Target, a KOW domain-containing protein from Ostreidae: RKMMSSPLSKELRQKYNVRSMPIRKDDEVQVVRGHYKGQQVGKIVQVYRKKFVVYIERIQREKANGASVHVGIHPSKVVIVKLKIDKDRKRILDRKARSRQITDKGKHTEESVAMES

Starting antibody Fv, numbered sequentially along each chain: VH: QVQLVQSGAEVKKPGASVKVSCKASGYTFTKFAINWMRQAPGQGLEWMGWILPLIRETKYADKFQGRVTFTLDTSISTAYMELSRLRSDDTAVYYCARMSREQLYALVYWGQGTLVTVSS VL: DVVMTQSPLSLPVTLGQPASISCRSSQSLLASDGNQFLHWYLQKPGQSPQLLIYKASNRFSGVPDRFSGSGSGTDFTLKISRVEAEDVGVYYCMQSLGSTRTFGQGTKLEIK

Predicted structure:
Amino acid sequence: RKMMSSPLSKELRQKYNVRSMPIRKDDEVQVVRGHYKGQQVGKIVQVYRKKFVVYIERIQREKANGASVHVGIHPSKVVIVKLKIDKDRKRILDRKARSRQITDKGKHTEESVAMES
Amino acid sequence: QVQLVQSGAEVKKPGASVKVSCKASGYTFTKFAINWMRQAPGQGLEWMGWILPLIRETKYADKFQGRVTFTLDTSISTAYMELSRLRSDDTAVYYCARMSREQLYALVYWGQGTLVTVSS
Amino acid sequence: DVVMTQSPLSLPVTLGQPASISCRSSQSLLASDGNQFLHWYLQKPGQSPQLLIYKASNRFSGVPDRFSGSGSGTDFTLKISRVEAEDVGVYYCMQSLGSTRTFGQGTKLEIK
Repeated sequence: RKMMSSPLSKELRQKYNVRSMPIRKDDEVQVVRGHYKGQQVGKIVQVYRKKFVVYIERIQREKANGASVHVGIHPSKVVIVKLKIDKDRKRILDRKARSRQITDKGKHTEESVAMES
Repeated sequence: QVQLVQSGAEVKKPGASVKVSCKASGYTFTKFAINWMRQAPGQGLEWMGWILPLIRETKYADKFQGRVTFTLDTSISTAYMELSRLRSDDTAVYYCARMSREQLYALVYWGQGTLVTVSS
Repeated sequence: DVVMTQSPLSLPVTLGQPASISCRSSQSLLASDGNQFLHWYLQKPGQSPQLLIYKASNRFSGVPDRFSGSGSGTDFTLKISRVEAEDVGVYYCMQSLGSTRTFGQGTKLEIK
């Protein structure tokens, strides 16, 4: 089973001590590769696991009949710049940060442990 | 209702710097890049670069790299373009514009332009 | 860098007659999903540029239907079916592919 994960921005990696997260609806991303590499941040409106792509608000194309559909963007082409935070996300962040603490000997990472609520 | 309002005309001497402001309203300032262009008298539009406020990412056109700096004050939804070591051929109208994702990053909303005159 | 080349650079037109402006890019602006990263602007005398056509062929809101865009890949055309006095100005194509932007040189439309 492949996880649909995207890398975190430098700021988020530093804040949470986590390099990547499973991408989710309502996360905010920047497209960093491909034709849609862009100057804007967009919200994830759907994660389409069957096609292994995400849909980002207002990145769309027109079908022959004139209807608008979202352009599928592979998770490897985006960077998460803002995470939708809830209890489940905090637990995942904490678990991943703890795993990095174990391999990051001699470094002070007490802040990531203290973020549990 | 998206509106970009630029600072007034400036007259500068060669070697000086100029800082043009672009105040945005009618949208969430941090989510969209501000692009900067200029247009010398009698000449075409020239793209200078952009800044994306949320993550403070910038891109400068190669011609301006090293002389132009884009900055922000997000508390007042304002972008700034500073051009240093001015020359007479930097005399131009400078524009800011916001792109639109639904128009495939077309520059949809433009400021009114700021004339910068560089003369001795 | 994508180079954008317009022709003609000067376009005198009789009122009521059609006009056509060409734009060529040094690389394809067509994405695999069908989107085209090519837009057209009009700059009327003394004004900021305004968007006319986006995505090669889509008329922006409020633009009269006498304006149309066509073309694909590297070759694009803006047409005005019947030129009116208010159409005077400089027309630019612009590419929005990737992280850079490039304008064509401009086409000055004048009434002769």

All structures and binding effects here are computed predictions, not measurements.

## Mutant 1

Is predicted binding increased, decreased or unchanged by heavy-chain A33T with light-chain R101H?

Result: Decreased. In the parent (the best design so far), heavy-chain A33 rests against target Q39 and their backbones hydrogen-bond, while light-chain R101 only grazes that glutamine. The mutant cannot be placed reliably, so neither swap can be singled out.

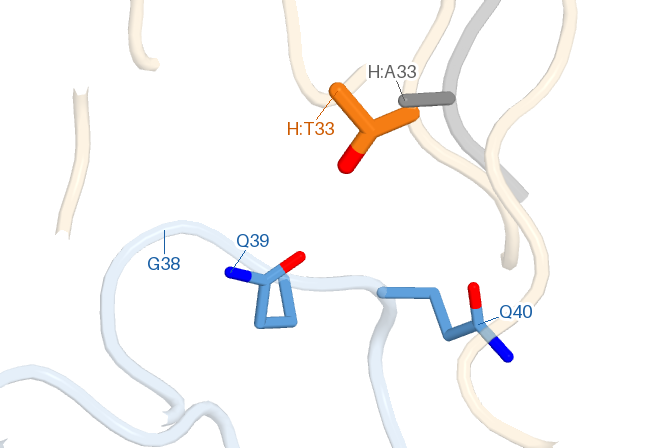
Heavy-chain A33T beside target G38, Q39 and Q40, with the old side chain gray, the new one orange and target residues blue. Dashes in these pictures mark polar contacts in a single prediction; only those that persist from model to model count as bonds in the text.

## Mutant 2

Does light-chain N58K/S99G improve predicted binding?

Result: Yes, it goes up. Light-chain N58 has no lasting contact, whereas the longer, positive lysine forms a salt bridge with target E62. Light-chain G99 turns a faint touch on target K37 into a backbone hydrogen bond, perhaps through glycine's flexibility. Either gain may outweigh heavy-chain M99 losing contact with target Q39. This mutant becomes the parent.

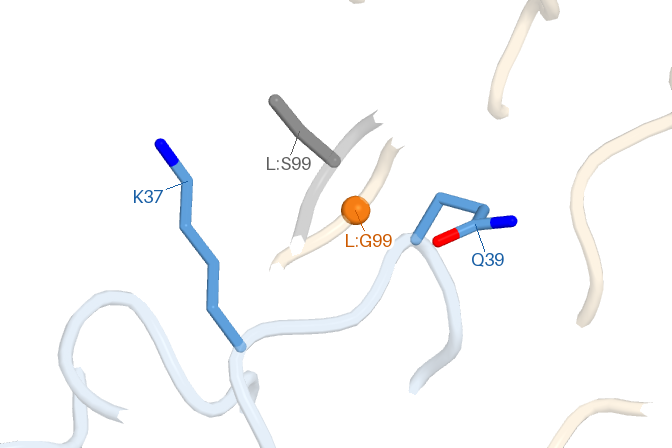
Light-chain S99G beside target K37 and Q39.

## Mutant 3

Is heavy-chain R101F with light-chain D33Y a predicted downgrade from the parent?

Result: Yes, a large one. Heavy-chain R101 pairs with target E57 and hydrogen-bonds to the backbone of target V41, and phenylalanine's side chain can do neither. Light-chain D33 sits against target Y36, R61 and V71, where tyrosine may be too bulky. Without a dependable model of the mutant, both explanations are tentative.

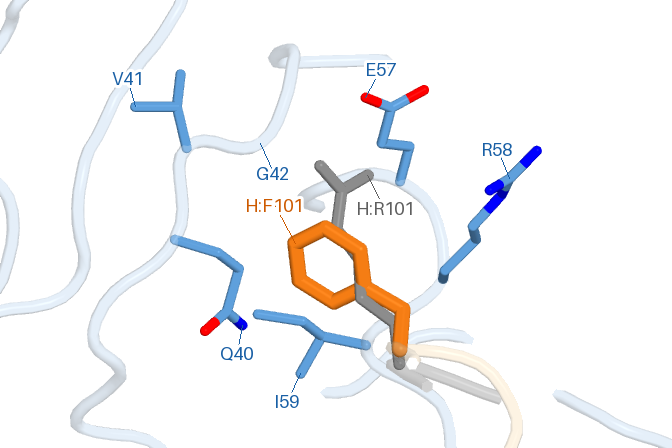
Heavy-chain R101F near target Q40, V41, E57 and R58.

## Mutant 4

Does light-chain N35Y/F37I sacrifice predicted binding strength?

Result: Yes, a great deal. Light-chain N35 hydrogen-bonds to target Y36 and the backbone of target Q60, while light-chain F37 lies against target H35 and Y36. The new arrangement is uncertain, but losing a compact amide and a flat ring plausibly spoils this fit.

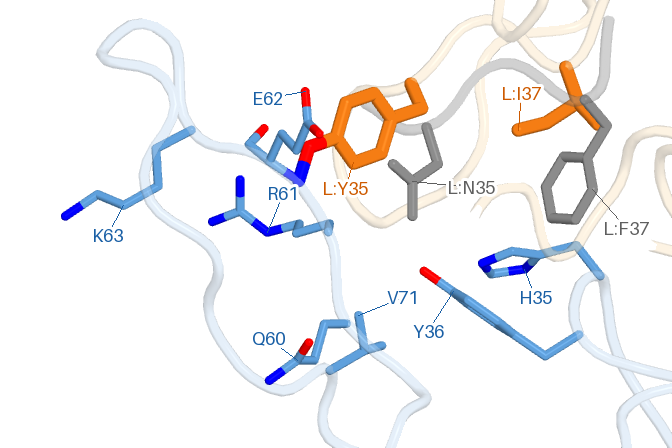
Light-chain N35Y/F37I near target H35, Y36, Q60 and R61.

## Mutant 5

Does heavy-chain F32Y/W50L leave computed binding increased, decreased or unchanged?

Result: Decreased. Heavy-chain F32 presses on target Q40, but tyrosine only brushes target Q40 and R58. Leucine at heavy-chain 50 still meets target Q39, though it has less surface to offer than tryptophan. The salt bridge from heavy-chain K31 to target E28 also disappears. Any of these could contribute.

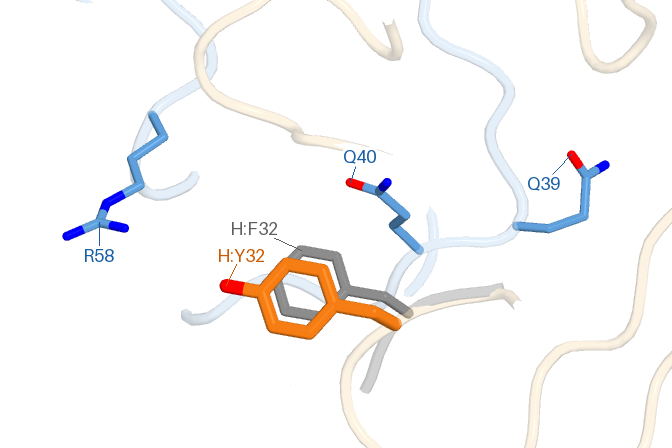
Heavy-chain F32Y beside target Q39, Q40 and R58.

## Mutant 6

Is heavy-chain I55V/L104R expected to make the antibody bind better?

Result: No, predicted binding is far worse. Heavy-chain I55 and L104 make nonpolar contacts with target V81 and Y36, respectively. Valine shortens the first side chain and arginine puts a charge on the second. Either may hurt, but the modelled complex is too uncertain to tell.

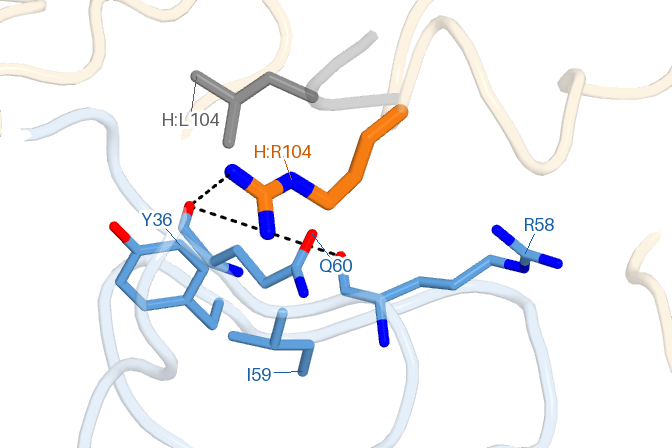
Heavy-chain L104R near target Y36, R58, I59 and Q60.

## Mutant 7

Should heavy-chain E102Y with light-chain G98D count as a predicted downgrade?

Result: No, essentially a lateral move, and the parent stays. Light-chain D98 keeps glycine's backbone hydrogen bond to target H35 and adds bonds to that residue's ring and backbone. Heavy-chain Y102 still touches target R58 but gives up the salt bridge, and heavy-chain R101 loses interactions with target Q40, V41 and E57. Gains and losses may cancel.

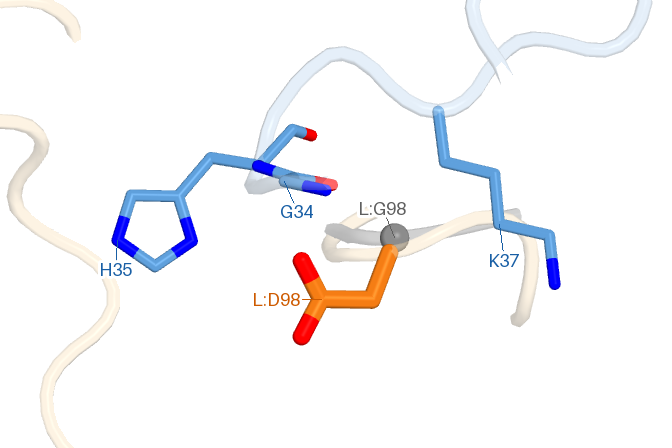
Light-chain G98D beside target G34, H35 and K37.

## Mutant 8

Does heavy-chain S100G with light-chain D33V sacrifice modelled binding strength?

Result: No, it improves. Light-chain V33 gives up aspartate's hydrogen bond to target Y36 and only skims target R61 and E62. Instead, light-chain A31 settles against that tyrosine and light-chain S32 hydrogen-bonds to it. Heavy-chain 100 has no stable contact before or after, so any effect there is probably through loop shape. Heavy-chain R101 again loses interactions with target Q40, V41 and E57. Both swaps join the parent.

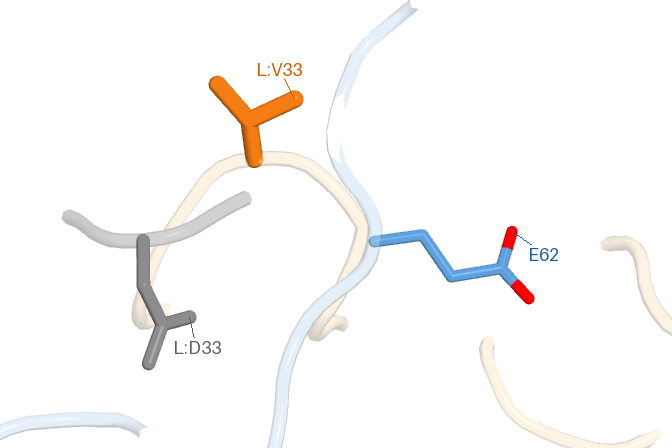
Light-chain D33V near target E62, with the old binder laid onto the new pose.

## Mutant 9

Is predicted binding raised, lowered or unchanged by heavy-chain F32L with light-chain V33T?

Result: Lowered. Heavy-chain L32 keeps the contact with target Q40, though without an aromatic ring. Light-chain T33 meets target R61 and V71 and takes over the hydrogen bond to target Y36 from light-chain S32. Heavy-chain E57 even gains a bond to target Q30, so the contacts do not readily explain the decline.

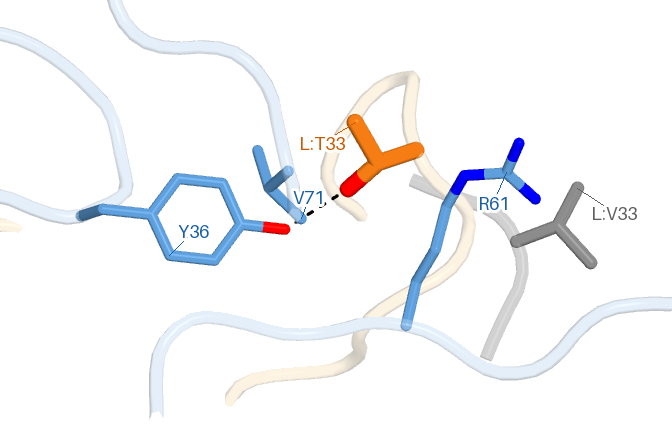
Light-chain V33T near target Y36, R61 and V71, with the old binder laid onto the new pose.

## Mutant 10

Does heavy-chain L54I with light-chain K58R improve computed binding?

Result: No, it stays about the same, and neither swap is kept. Heavy-chain I54 retains leucine's contact with target V81 and adds target V41. Light-chain R58 preserves the salt bridge to target E62. Both swaps conserve side-chain chemistry, which probably explains the tie.

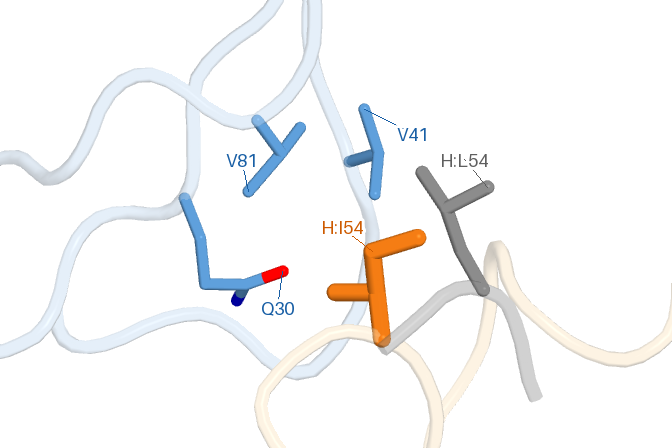
Heavy-chain L54I beside target Q30, V41 and V81.

## Mutant 11

Is heavy-chain L52I/L104G expected to be a downgrade?

Result: Yes, a severe one. Heavy-chain L52 spans target Q30 and Q39, whereas isoleucine, branching nearer the backbone, reaches only the former. Heavy-chain 104 has no persistent target contact in this parent or the mutant, though glycine might loosen its loop. The one lost contact hardly accounts for so large a drop.

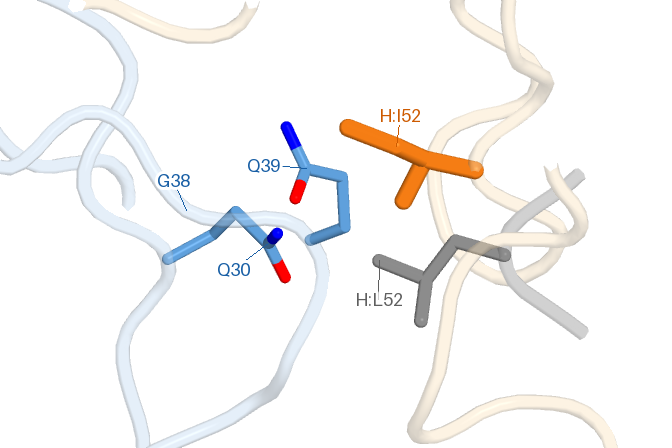
Heavy-chain L52I beside target Q30, G38 and Q39.

## Mutant 12

Does heavy-chain L54E/Y105R cost predicted binding strength?

Result: Yes, it falls sharply. Heavy-chain L54 touches target V81, a nonpolar neighbour unlikely to suit glutamate. Heavy-chain Y105 covers target Y36 and G38 and hydrogen-bonds to the former's backbone, a spot where a long, charged arginine may fit poorly. No trustworthy structure emerges to check either idea.

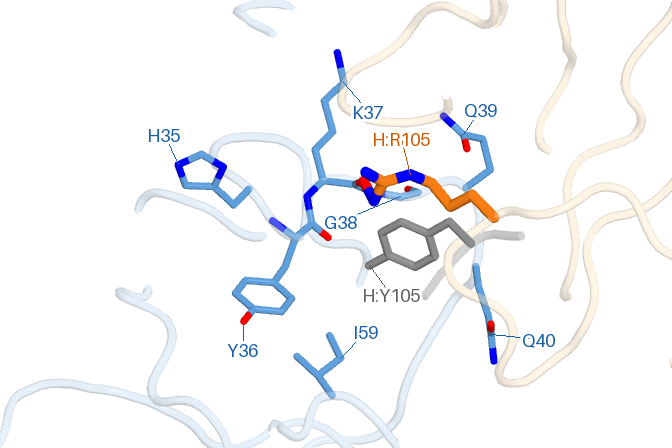
Heavy-chain Y105R near target Y36, K37, G38 and Q39.

## Mutant 13

Does light-chain K55H/G98H increase, decrease or preserve modelled binding?

Result: It decreases greatly. Light-chain H55 loses lysine's marginal touch on target Q60. Light-chain H98 leans on target H35 but lacks the backbone hydrogen bond that both glycine and aspartate make there. That bond is a likely factor, although the swaps are not tested separately.

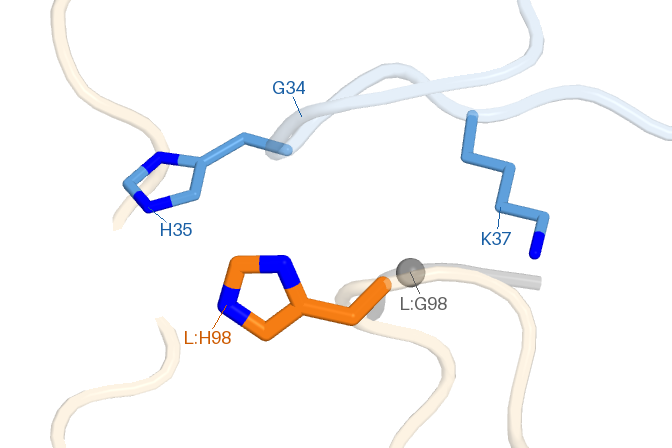
Light-chain G98H beside target G34, H35 and K37.

## Mutant 14

Does heavy-chain L54A/Y105G make predicted binding better?

Result: Yes, far better, and both swaps are kept. Heavy-chain A54 still reaches target V81. Heavy-chain G105 gives up tyrosine's hold on target Y36 and G38 and just grazes target Q39. Heavy-chain A33 and W50 let go of target Q39, while heavy-chain L52 gains target G38 and heavy-chain E102 forms a salt bridge with target R58. Removing bulk may let the loops settle more favorably, but the contacts alone do not explain the size of the gain.

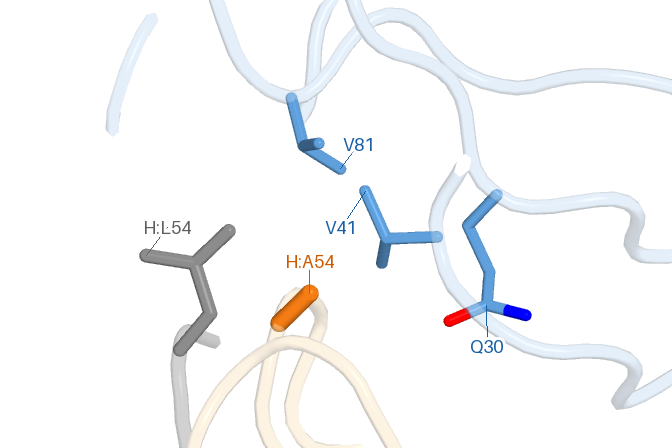
Heavy-chain L54A beside target Q30, V41 and V81.

## Which design ranks highest?

Mutant 14 is predicted to bind far better than the start. It carries heavy-chain L54A/S100G/Y105G and light-chain D33V/N58K/S99G.

Its sequence: VH: QVQLVQSGAEVKKPGASVKVSCKASGYTFTKFAINWMRQAPGQGLEWMGWILPAIRETKYADKFQGRVTFTLDTSISTAYMELSRLRSDDTAVYYCARMGREQLGALVYWGQGTLVTVSS VL: DVVMTQSPLSLPVTLGQPASISCRSSQSLLASVGNQFLHWYLQKPGQSPQLLIYKASKRFSGVPDRFSGSGSGTDFTLKISRVEAEDVGVYYCMQSLGGTRTFGQGTKLEIK

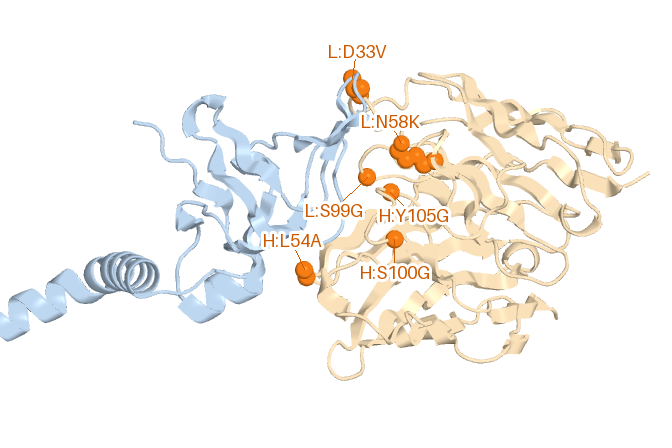
The final complex, with the target pale blue, the binder pale orange and side chains that differ from the start as orange spheres.

## What does this target want from a binder?

Because the swaps come in pairs, preferences at single positions are inferences.

On the light chain, the predictions favor surrounding target H35 and Y36 with small hydrogen-bonding side chains at 32 and 35, an aromatic ring at 37, nonpolar contacts at 31 and 97, and a backbone hydrogen bond at 98. They also favor lysine or arginine at light-chain 58, opposite target E62, with valine at light-chain 33 and glycine at 99.

On the heavy chain, they favor F32 against target Q40, W50 against target K37, L52 against target Q30 and G38, and M99 and L104 against target Q39. Nonpolar heavy-chain 54 and 55 suit target V81 and V79, and heavy-chain glutamates 57 and 102 pair with target K37 and R58. The best model keeps heavy-chain R101 beside target Q40 and R58, with glycines at heavy-chain 100 and 105.

The predictions disfavor charge at heavy-chain 54, 104 and 105, and bulky rings at heavy-chain 101 and light-chain 33, 35 and 98. They do not reliably reward extra contacts, and every improving pair introduces a glycine into a binding loop, though the pair with glycine at heavy-chain 104 fares far worse.